Tuning a minibinder against a YhgA-like putative transposase

The target is a putative YhgA-like transposase from Bacillota, possibly just one domain of it. The binder is a 63-residue helical miniprotein.

Target sequence: MGEKDITEKILEDHNDVFADIINGLVFAGEQKILAESLENTAVHSQYKADDEKVHELERDIAKYWKDGEVELAICGIENQSSVEKYMPFRVMEYDGTAYRSQLQKSRKEILPVMTIVLYYGTEHHWYAKKNIKALMKIPDGMEKYINDYKIQIFEVAWLTEEEIERFQSDFRIVANFFAQKRKNKACK

Starting binder: MSEKQKEMFEILKEESKKHGFSGVVLYFFFKYIEGNEKMTKEEFEEELEELIENHKEFKKEKQ

This is the structural model for those sequences.
Amino acid sequence: MGEKDITEKILEDHNDVFADIINGLVFAGEQKILAESLENTAVHSQYKADDEKVHELERDIAKYWKDGEVELAICGIENQSSVEKYMPFRVMEYDGTAYRSQLQKSRKEILPVMTIVLYYGTEHHWYAKKNIKALMKIPDGMEKYINDYKIQIFEVAWLTEEEIERFQSDFRIVANFFAQKRKNKACK
Amino acid sequence: MSEKQKEMFEILKEESKKHGFSGVVLYFFFKYIEGNEKMTKEEFEEELEELIENHKEFKKEKQ
């Protein structure tokens, strides 16, 4: 538990890597987010479980993106080594918590929340559904009244060489490793 | 974290010092191991060797 906490803080403490991931994947390598423009979030979700204890629901990492005094968005990164069937529900909950936190602070403007999922698997593509409606059976007549929630998956091992070269931080080493591992398995 | 995963993490930390991995590389590889609870020690050692080789190639290109 303490060792896990220490390693999770590394990405929290490296705004340059966080910015690089978003710039490379979302902004096609354009240096839109500056490392100094990111600020860590301090809010954790809490809920009661069946044992009546308060539990924290922790996402991997989320940061405010700011331009001077102006807040523009909340950006989140979730890291997955394996396919998670119900990932759209998890992302929806994480984003909902970020929105609820803003409402509790009586803000005049609600910031958009963007969460991306980085998938590091090398054996196969992300094969699970990427939206909540695809994961449920909807009774006749209810379809147009049930809202959907779609998530963004980036498959790191299938990034092209051009896409990997867009990264300017040590994340390029990470991306290259998974891409080469995928290529080696394909040759075998 | 299982006892097997703790052992793998300690080996990764030692190899990181030997080969000069940044904390960022450590973090992502640890998350990879953590998400693969069924990984055998043999598989871990193979994955680690590939990481070491990839890191060496990247450092050569930066020269």

The site is mostly helical, drawing on the target's Glu3 to Val17 and Asp170 to Asn184 stretches, with Asn79 on a strand and Ser81 and Tyr120 in loops. Nothing here comes from an assay: every structure and every effect on binding is a model's prediction. Each mutant is built on the current lead, initially the starting binder, and compared with it.

1. What does E10W, in the binder's first helix, do? Result: Predicted binding is unchanged, and the starting binder remains the lead. Glu10 has no steady contact with the target, and the tryptophan cannot be placed with confidence, so there is no evidence that its ring finds a partner.

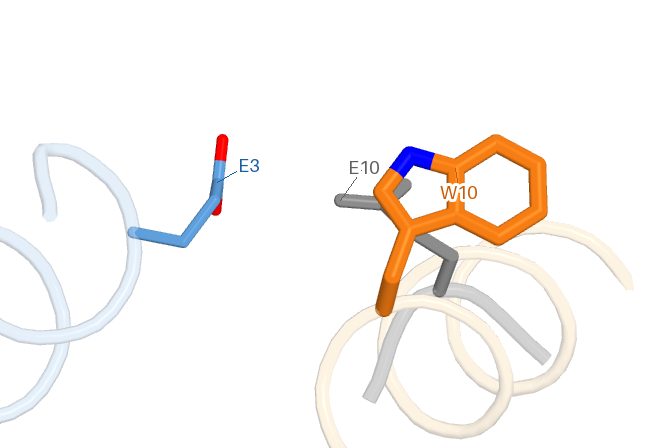
E10W near target Glu3, with the old side chain gray, the new one orange and target residues blue. Throughout, dashed lines are the polar contacts of just the one model drawn; some don't hold up in repeat predictions, and the text doesn't count them.

2. How does N54F, in the third helix, fare? Result: It is predicted to stabilize the complex and becomes the current lead. Asn54 only grazes the target's Ile173, Asn176 and Phe177, whereas Phe54 rests against these and Gln180. A large hydrophobic ring probably covers this partly nonpolar helix face better than a small amide does.

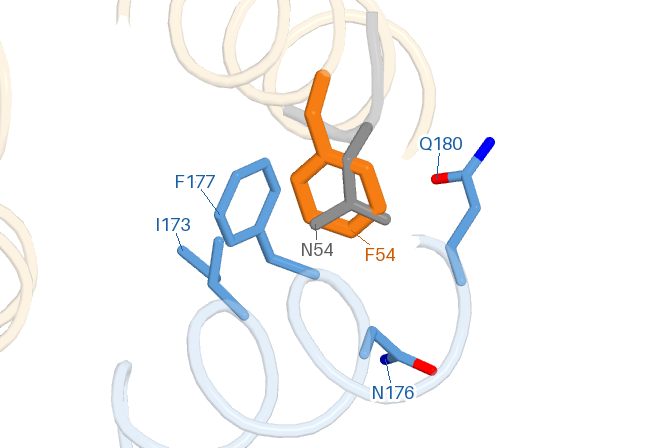
N54F with target Ile173, Asn176, Phe177 and Gln180.

3. What about S22L, in the loop before the second helix? Result: Predicted affinity decreases, so the change is dropped. Ser22 hydrogen-bonds to the target's Asp170, while leucine merely leans against it. A bulky side chain may fit poorly beside this carboxylate, even though binder Phe30 gains contacts with target Glu3 and Thr7.

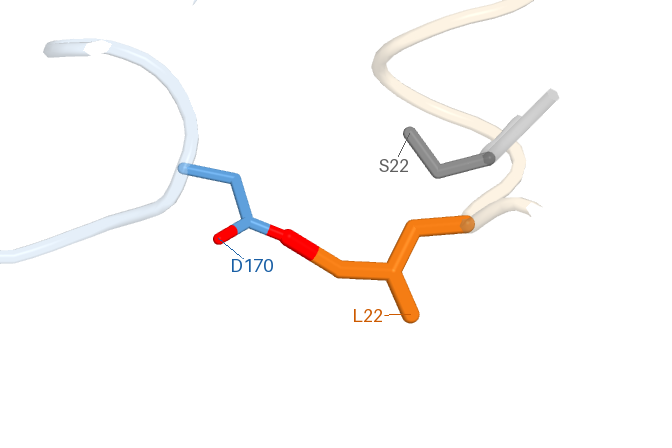
S22L with target Asp170.

4. What happens with E47V, in the third helix? Result: The change is predicted to destabilize the complex and is discarded. Glu47 forms a salt bridge with the target's Lys181, which valine trades for contact with Phe177. Losing the charge pair is the likely cost, and a new salt bridge between binder Lys59 and target Asp170 does not make up for it.

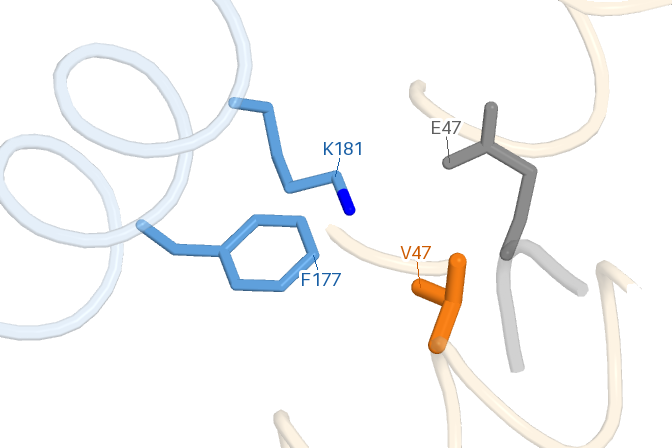
E47V with target Phe177 and Lys181.

5. How does Y32H, in the second helix, compare? Result: Predicted binding is improved, giving a new lead. Tyr32 lies against the target's Phe178 and Lys181, and its backbone hydrogen-bonds to Ser81. The smaller histidine loses that bond but adds contact with Phe177. The whole binder also shifts, gaining backbone hydrogen bonds from its Phe21 and Gly23 to target Lys9 and Asp13, so the benefit may come partly from the new seating.

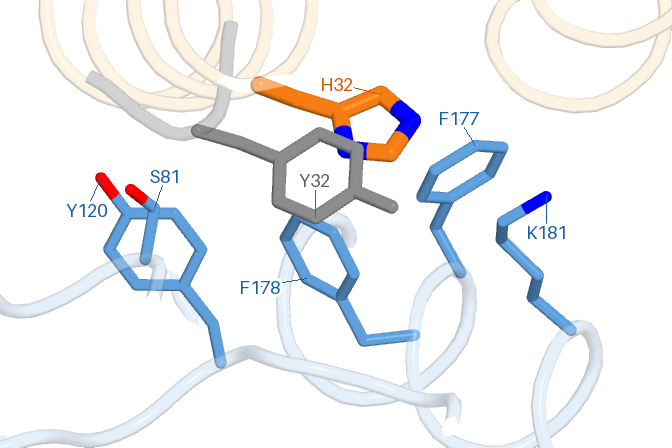
Y32H with target Ser81, Tyr120, Phe177, Phe178 and Lys181.

6. What is the effect of E61D, near the end of the third helix? Result: Predicted binding is reduced, and Glu61 stays. The glutamate makes a salt bridge with the target's Arg172, but aspartate holds no lasting contact. It has the same charge and is one methylene shorter, which suggests that reach matters here.

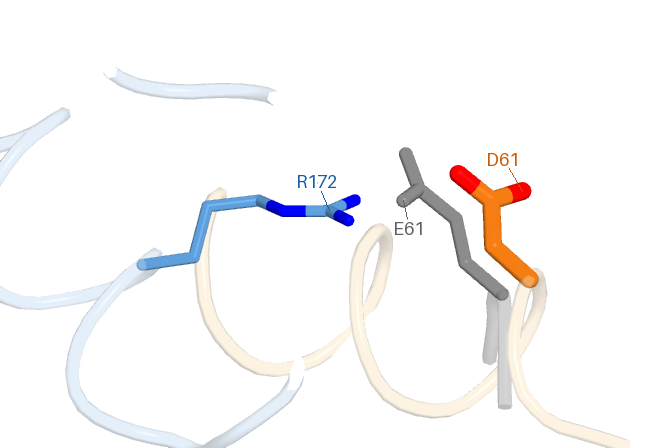
E61D with target Arg172.

7. And the same substitution earlier in that helix, E47D? Result: Predicted affinity increases, and this mutant takes the lead. Like glutamate, Asp47 touches the target's Phe177 and forms a salt bridge with Lys181, while binder Glu50 gains a hydrogen bond to target Asn184. The shorter acid may hold the charge pair with less flexibility, though its own contacts do not explain the gain.

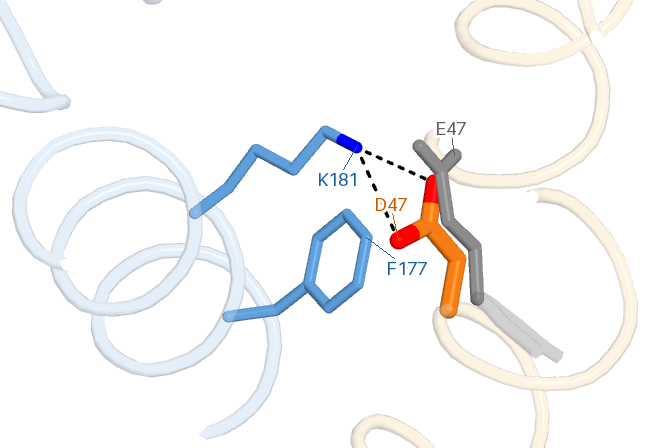
E47D with target Phe177 and Lys181.

8. What does S22Q do in the loop? Result: It is predicted to destabilize the complex and is not kept. Glutamine still touches the target's Asp170 but lacks serine's hydrogen bond, and binder Leu26 and Phe30 lose contact with target Ile6. Polar glutamine and nonpolar leucine both fare worse, pointing to size as the shared problem.

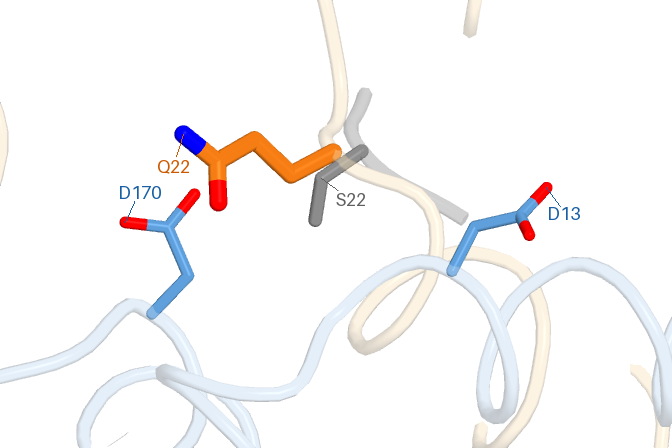
S22Q with target Asp13 and Asp170.

9. How does S22A/F28Q, spanning the loop and second helix, perform? Result: The pair is predicted to stabilize the complex, and both changes enter the lead. Ala22 stays against the target's Asp170 without a hydrogen bond, so that bond appears dispensable. Gln28 keeps phenylalanine's contacts with target Tyr120 and Val174 but gives up Asn79, Phe171 and Phe178. Meanwhile, binder Val24 gains target Phe171 and Val174, and binder Val25 gains Asp170. Smaller side chains may let the helix settle closer, but neither change can be credited alone.

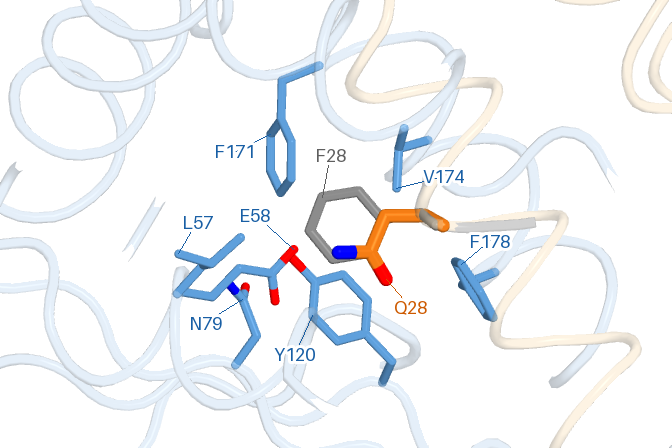
F28Q with target residues including Asn79, Tyr120, Phe171, Val174 and Phe178.

10. What follows from V24A/Q28F, both in the second helix? Result: Predicted affinity decreases sharply, and the lead stands. Val24 nestles among the target's Val17, Asp170, Phe171 and Val174, whereas alanine reaches only Val17. Phe28 regains target Asn79 and Phe171, but binder Val25, Tyr27 and Phe58 each lose contact with part of the site. An underfilled hydrophobic patch at position 24 is a plausible cause, though the restored ring may contribute.

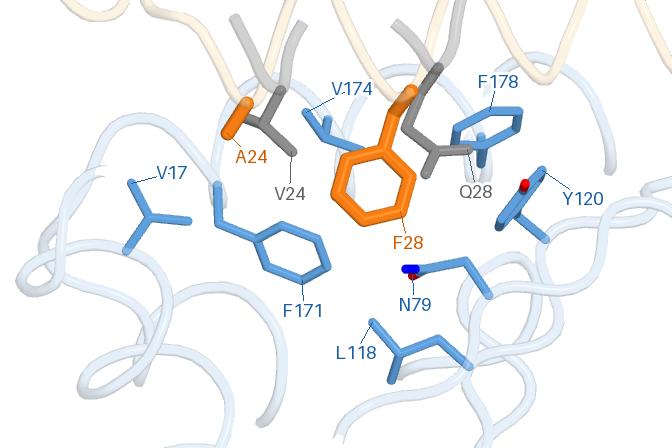
V24A/Q28F with target residues including Val17, Asn79, Tyr120, Phe171 and Val174.

11. Does K31R, in the second helix, make a difference? Result: Predicted binding is unchanged, so Lys31 stays. Lysine just brushes the target's Ser81, while arginine hydrogen-bonds to it and to the backbone of Asn79. Binder Glu50 loses its bond to target Asn184. The new polar contacts may do little more than replace bonds to water.

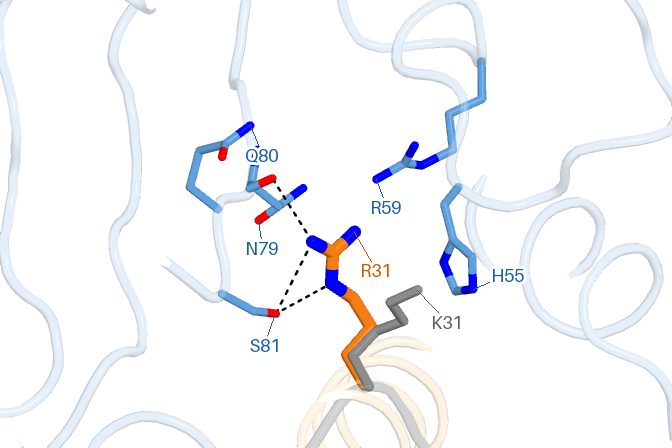
K31R with target residues including Asn79, Gln80 and Ser81.

12. What about V24I, in the same helix? Result: Predicted affinity holds steady, and the lead keeps valine. Isoleucine meets the same target residues: Val17, Asp170, Phe171 and Val174. The patch seems to accept either branched hydrophobic side chain without rewarding the extra carbon.

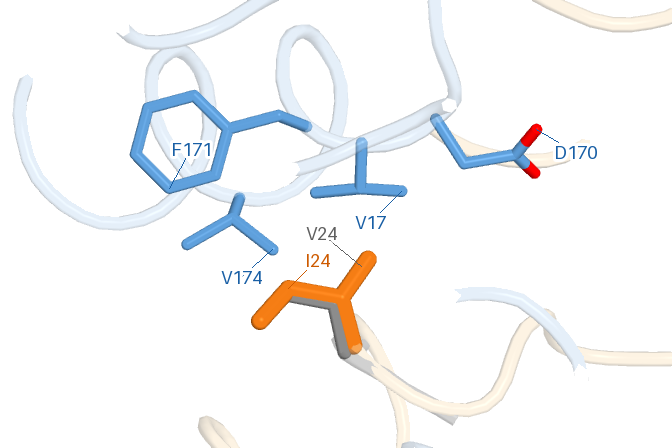
V24I with target Val17, Asp170, Phe171 and Val174.

13. How does K31R/H55N, across the second and third helices, fare? Result: The pair leaves predicted binding about where it was and is not adopted. Arg31 now lies against the target's Asn79 without hydrogen bonds, and Asn55 takes over histidine's contact with target Ile173. Binder His32 also touches target Lys181, to no evident benefit.

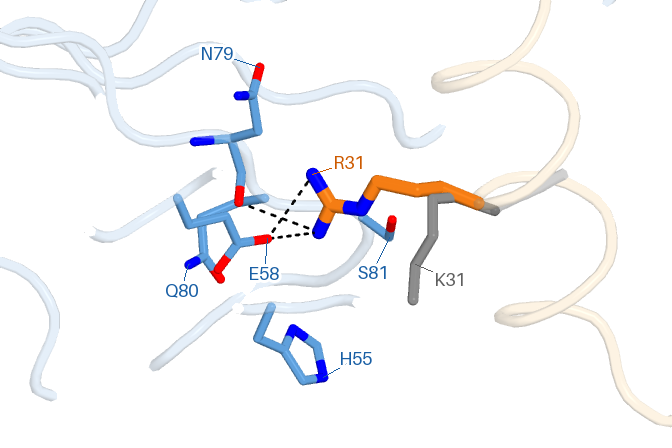
K31R with target residues including Glu58, Asn79 and Ser81.

14. What does K59Y, late in the third helix, bring? Result: Predicted affinity is essentially the same, so Lys59 remains. A hydrogen bond from tyrosine replaces lysine's salt bridge with the target's Asp170. Binder Lys62 loses both a hydrogen bond to target Gln168 and an unfavorable closeness to the like-charged Arg172, so gains and losses may cancel.

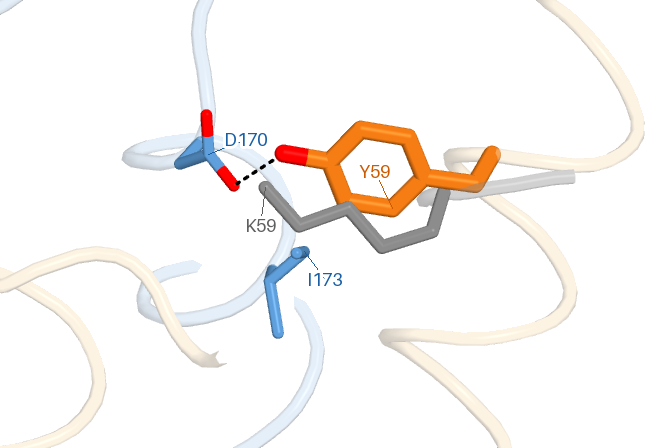
K59Y with target Asp170 and Ile173.

15. What happens when V24I/K31R are combined in the second helix? Result: Predicted binding is unchanged, as is the lead. Ile24 keeps valine's partners, while Arg31 touches the target's Asn79 and forms a salt bridge with target Glu58. The arginine's contacts vary from mutant to mutant, suggesting a mobile side chain that anchors little.

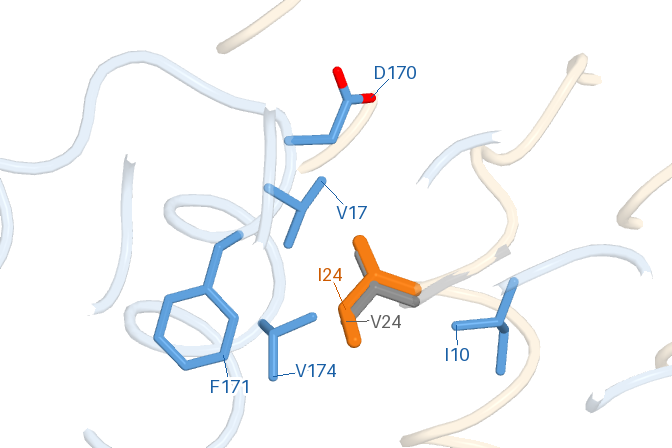
V24I with target Ile10, Val17, Asp170, Phe171 and Val174.

16. How does F21M, in the loop before the second helix, compare? Result: It is predicted neither to stabilize nor to destabilize the complex, and Phe21 stays. Phenylalanine only skims the target's Lys9, while Met21 hydrogen-bonds to it through the backbone. Possibly offsetting this, binder Gly23 loses its backbone bond to target Asp13, and binder Val24 loses contact with target Val174.

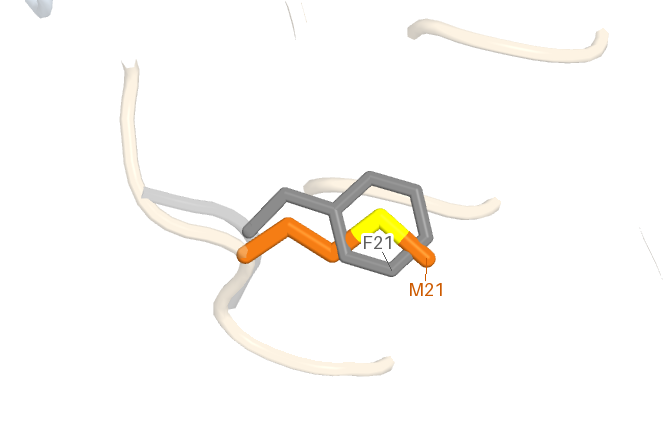
F21M, with no target residue close enough to be drawn.

17. What does H55N do alone in the third helix? Result: Predicted affinity shows no real change, so His55 is retained. Both side chains sit against the target's Ile173, implying that the ring is not essential. Binder Lys59 loses its salt bridge with target Asp170, again without an apparent penalty.

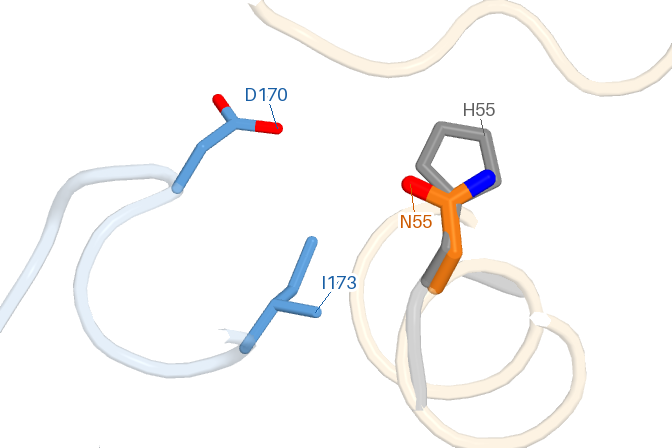
H55N with target Asp170 and Ile173.

18. What is the effect of F29Y, in the second helix? Result: Predicted binding is greatly reduced, and the change is rejected. Either ring lies against the target's Phe177, but with tyrosine, binder His32 loses Phe177 while gaining Lys181, and binder Val25 loses target Asp170. The added hydroxyl may be hard to accommodate in a snug, nonpolar spot, although the contacts alone do not account for so large a drop.

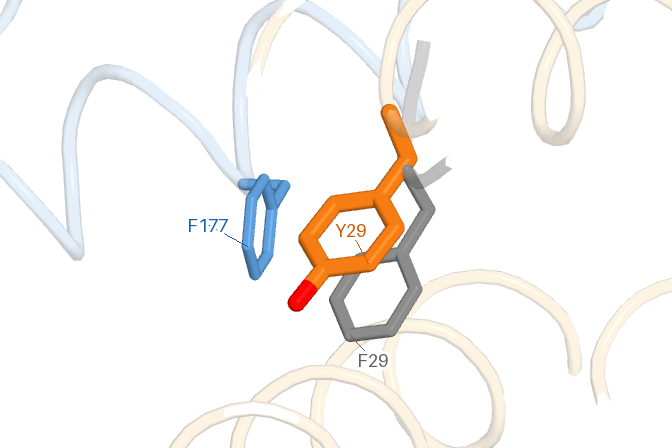
F29Y with target Phe177.

The best design is the lead from mutant 9, carrying S22A/F28Q/Y32H/E47D/N54F. Its predicted binding is far better than that of the starting binder, and its interface is modelled with confidence.

Final binder: MSEKQKEMFEILKEESKKHGFAGVVLYQFFKHIEGNEKMTKEEFEEDLEELIEFHKEFKKEKQ

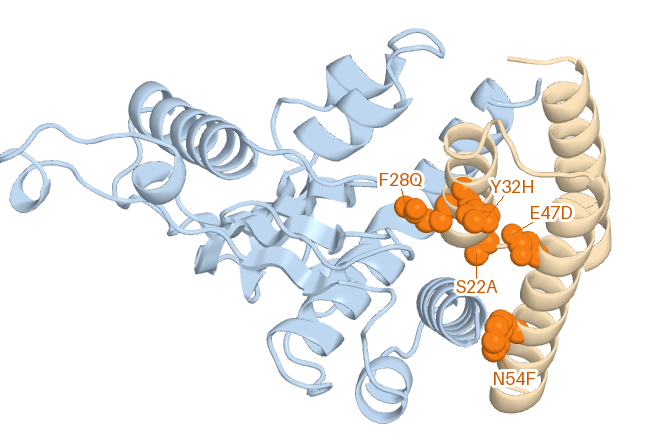
The final complex, with the target pale blue, the binder pale orange and the side chains that differ from the start as orange spheres.

The predictions favor a binder that covers this target's hydrophobic surface closely. Binder Phe29, His32, Leu51 and Phe54 gather around target Phe177, with phenylalanine preferred at 29 and 54 and histidine over tyrosine at 32. Binder position 24 suits valine or isoleucine against target Val17, Phe171 and Val174. Binder Leu26, Tyr27 and Phe30 cover target Ile6, and Val25 and Phe58 meet target Ile173, though none of these was varied. Position 22 appears to need a small residue, and alanine there is favored together with glutamine at 28.

Around this core, the predictions favor acids of matching length: binder Asp47 for target Lys181, and the longer Glu61 for target Arg172. Binder positions 21, 31, 55 and 59 tolerate the alternatives tried. They argue against bulk at 22, losing the charge at 47, shortening the acid at 61 and, most strongly, tyrosine at 29 or alanine at 24 combined with phenylalanine at 28.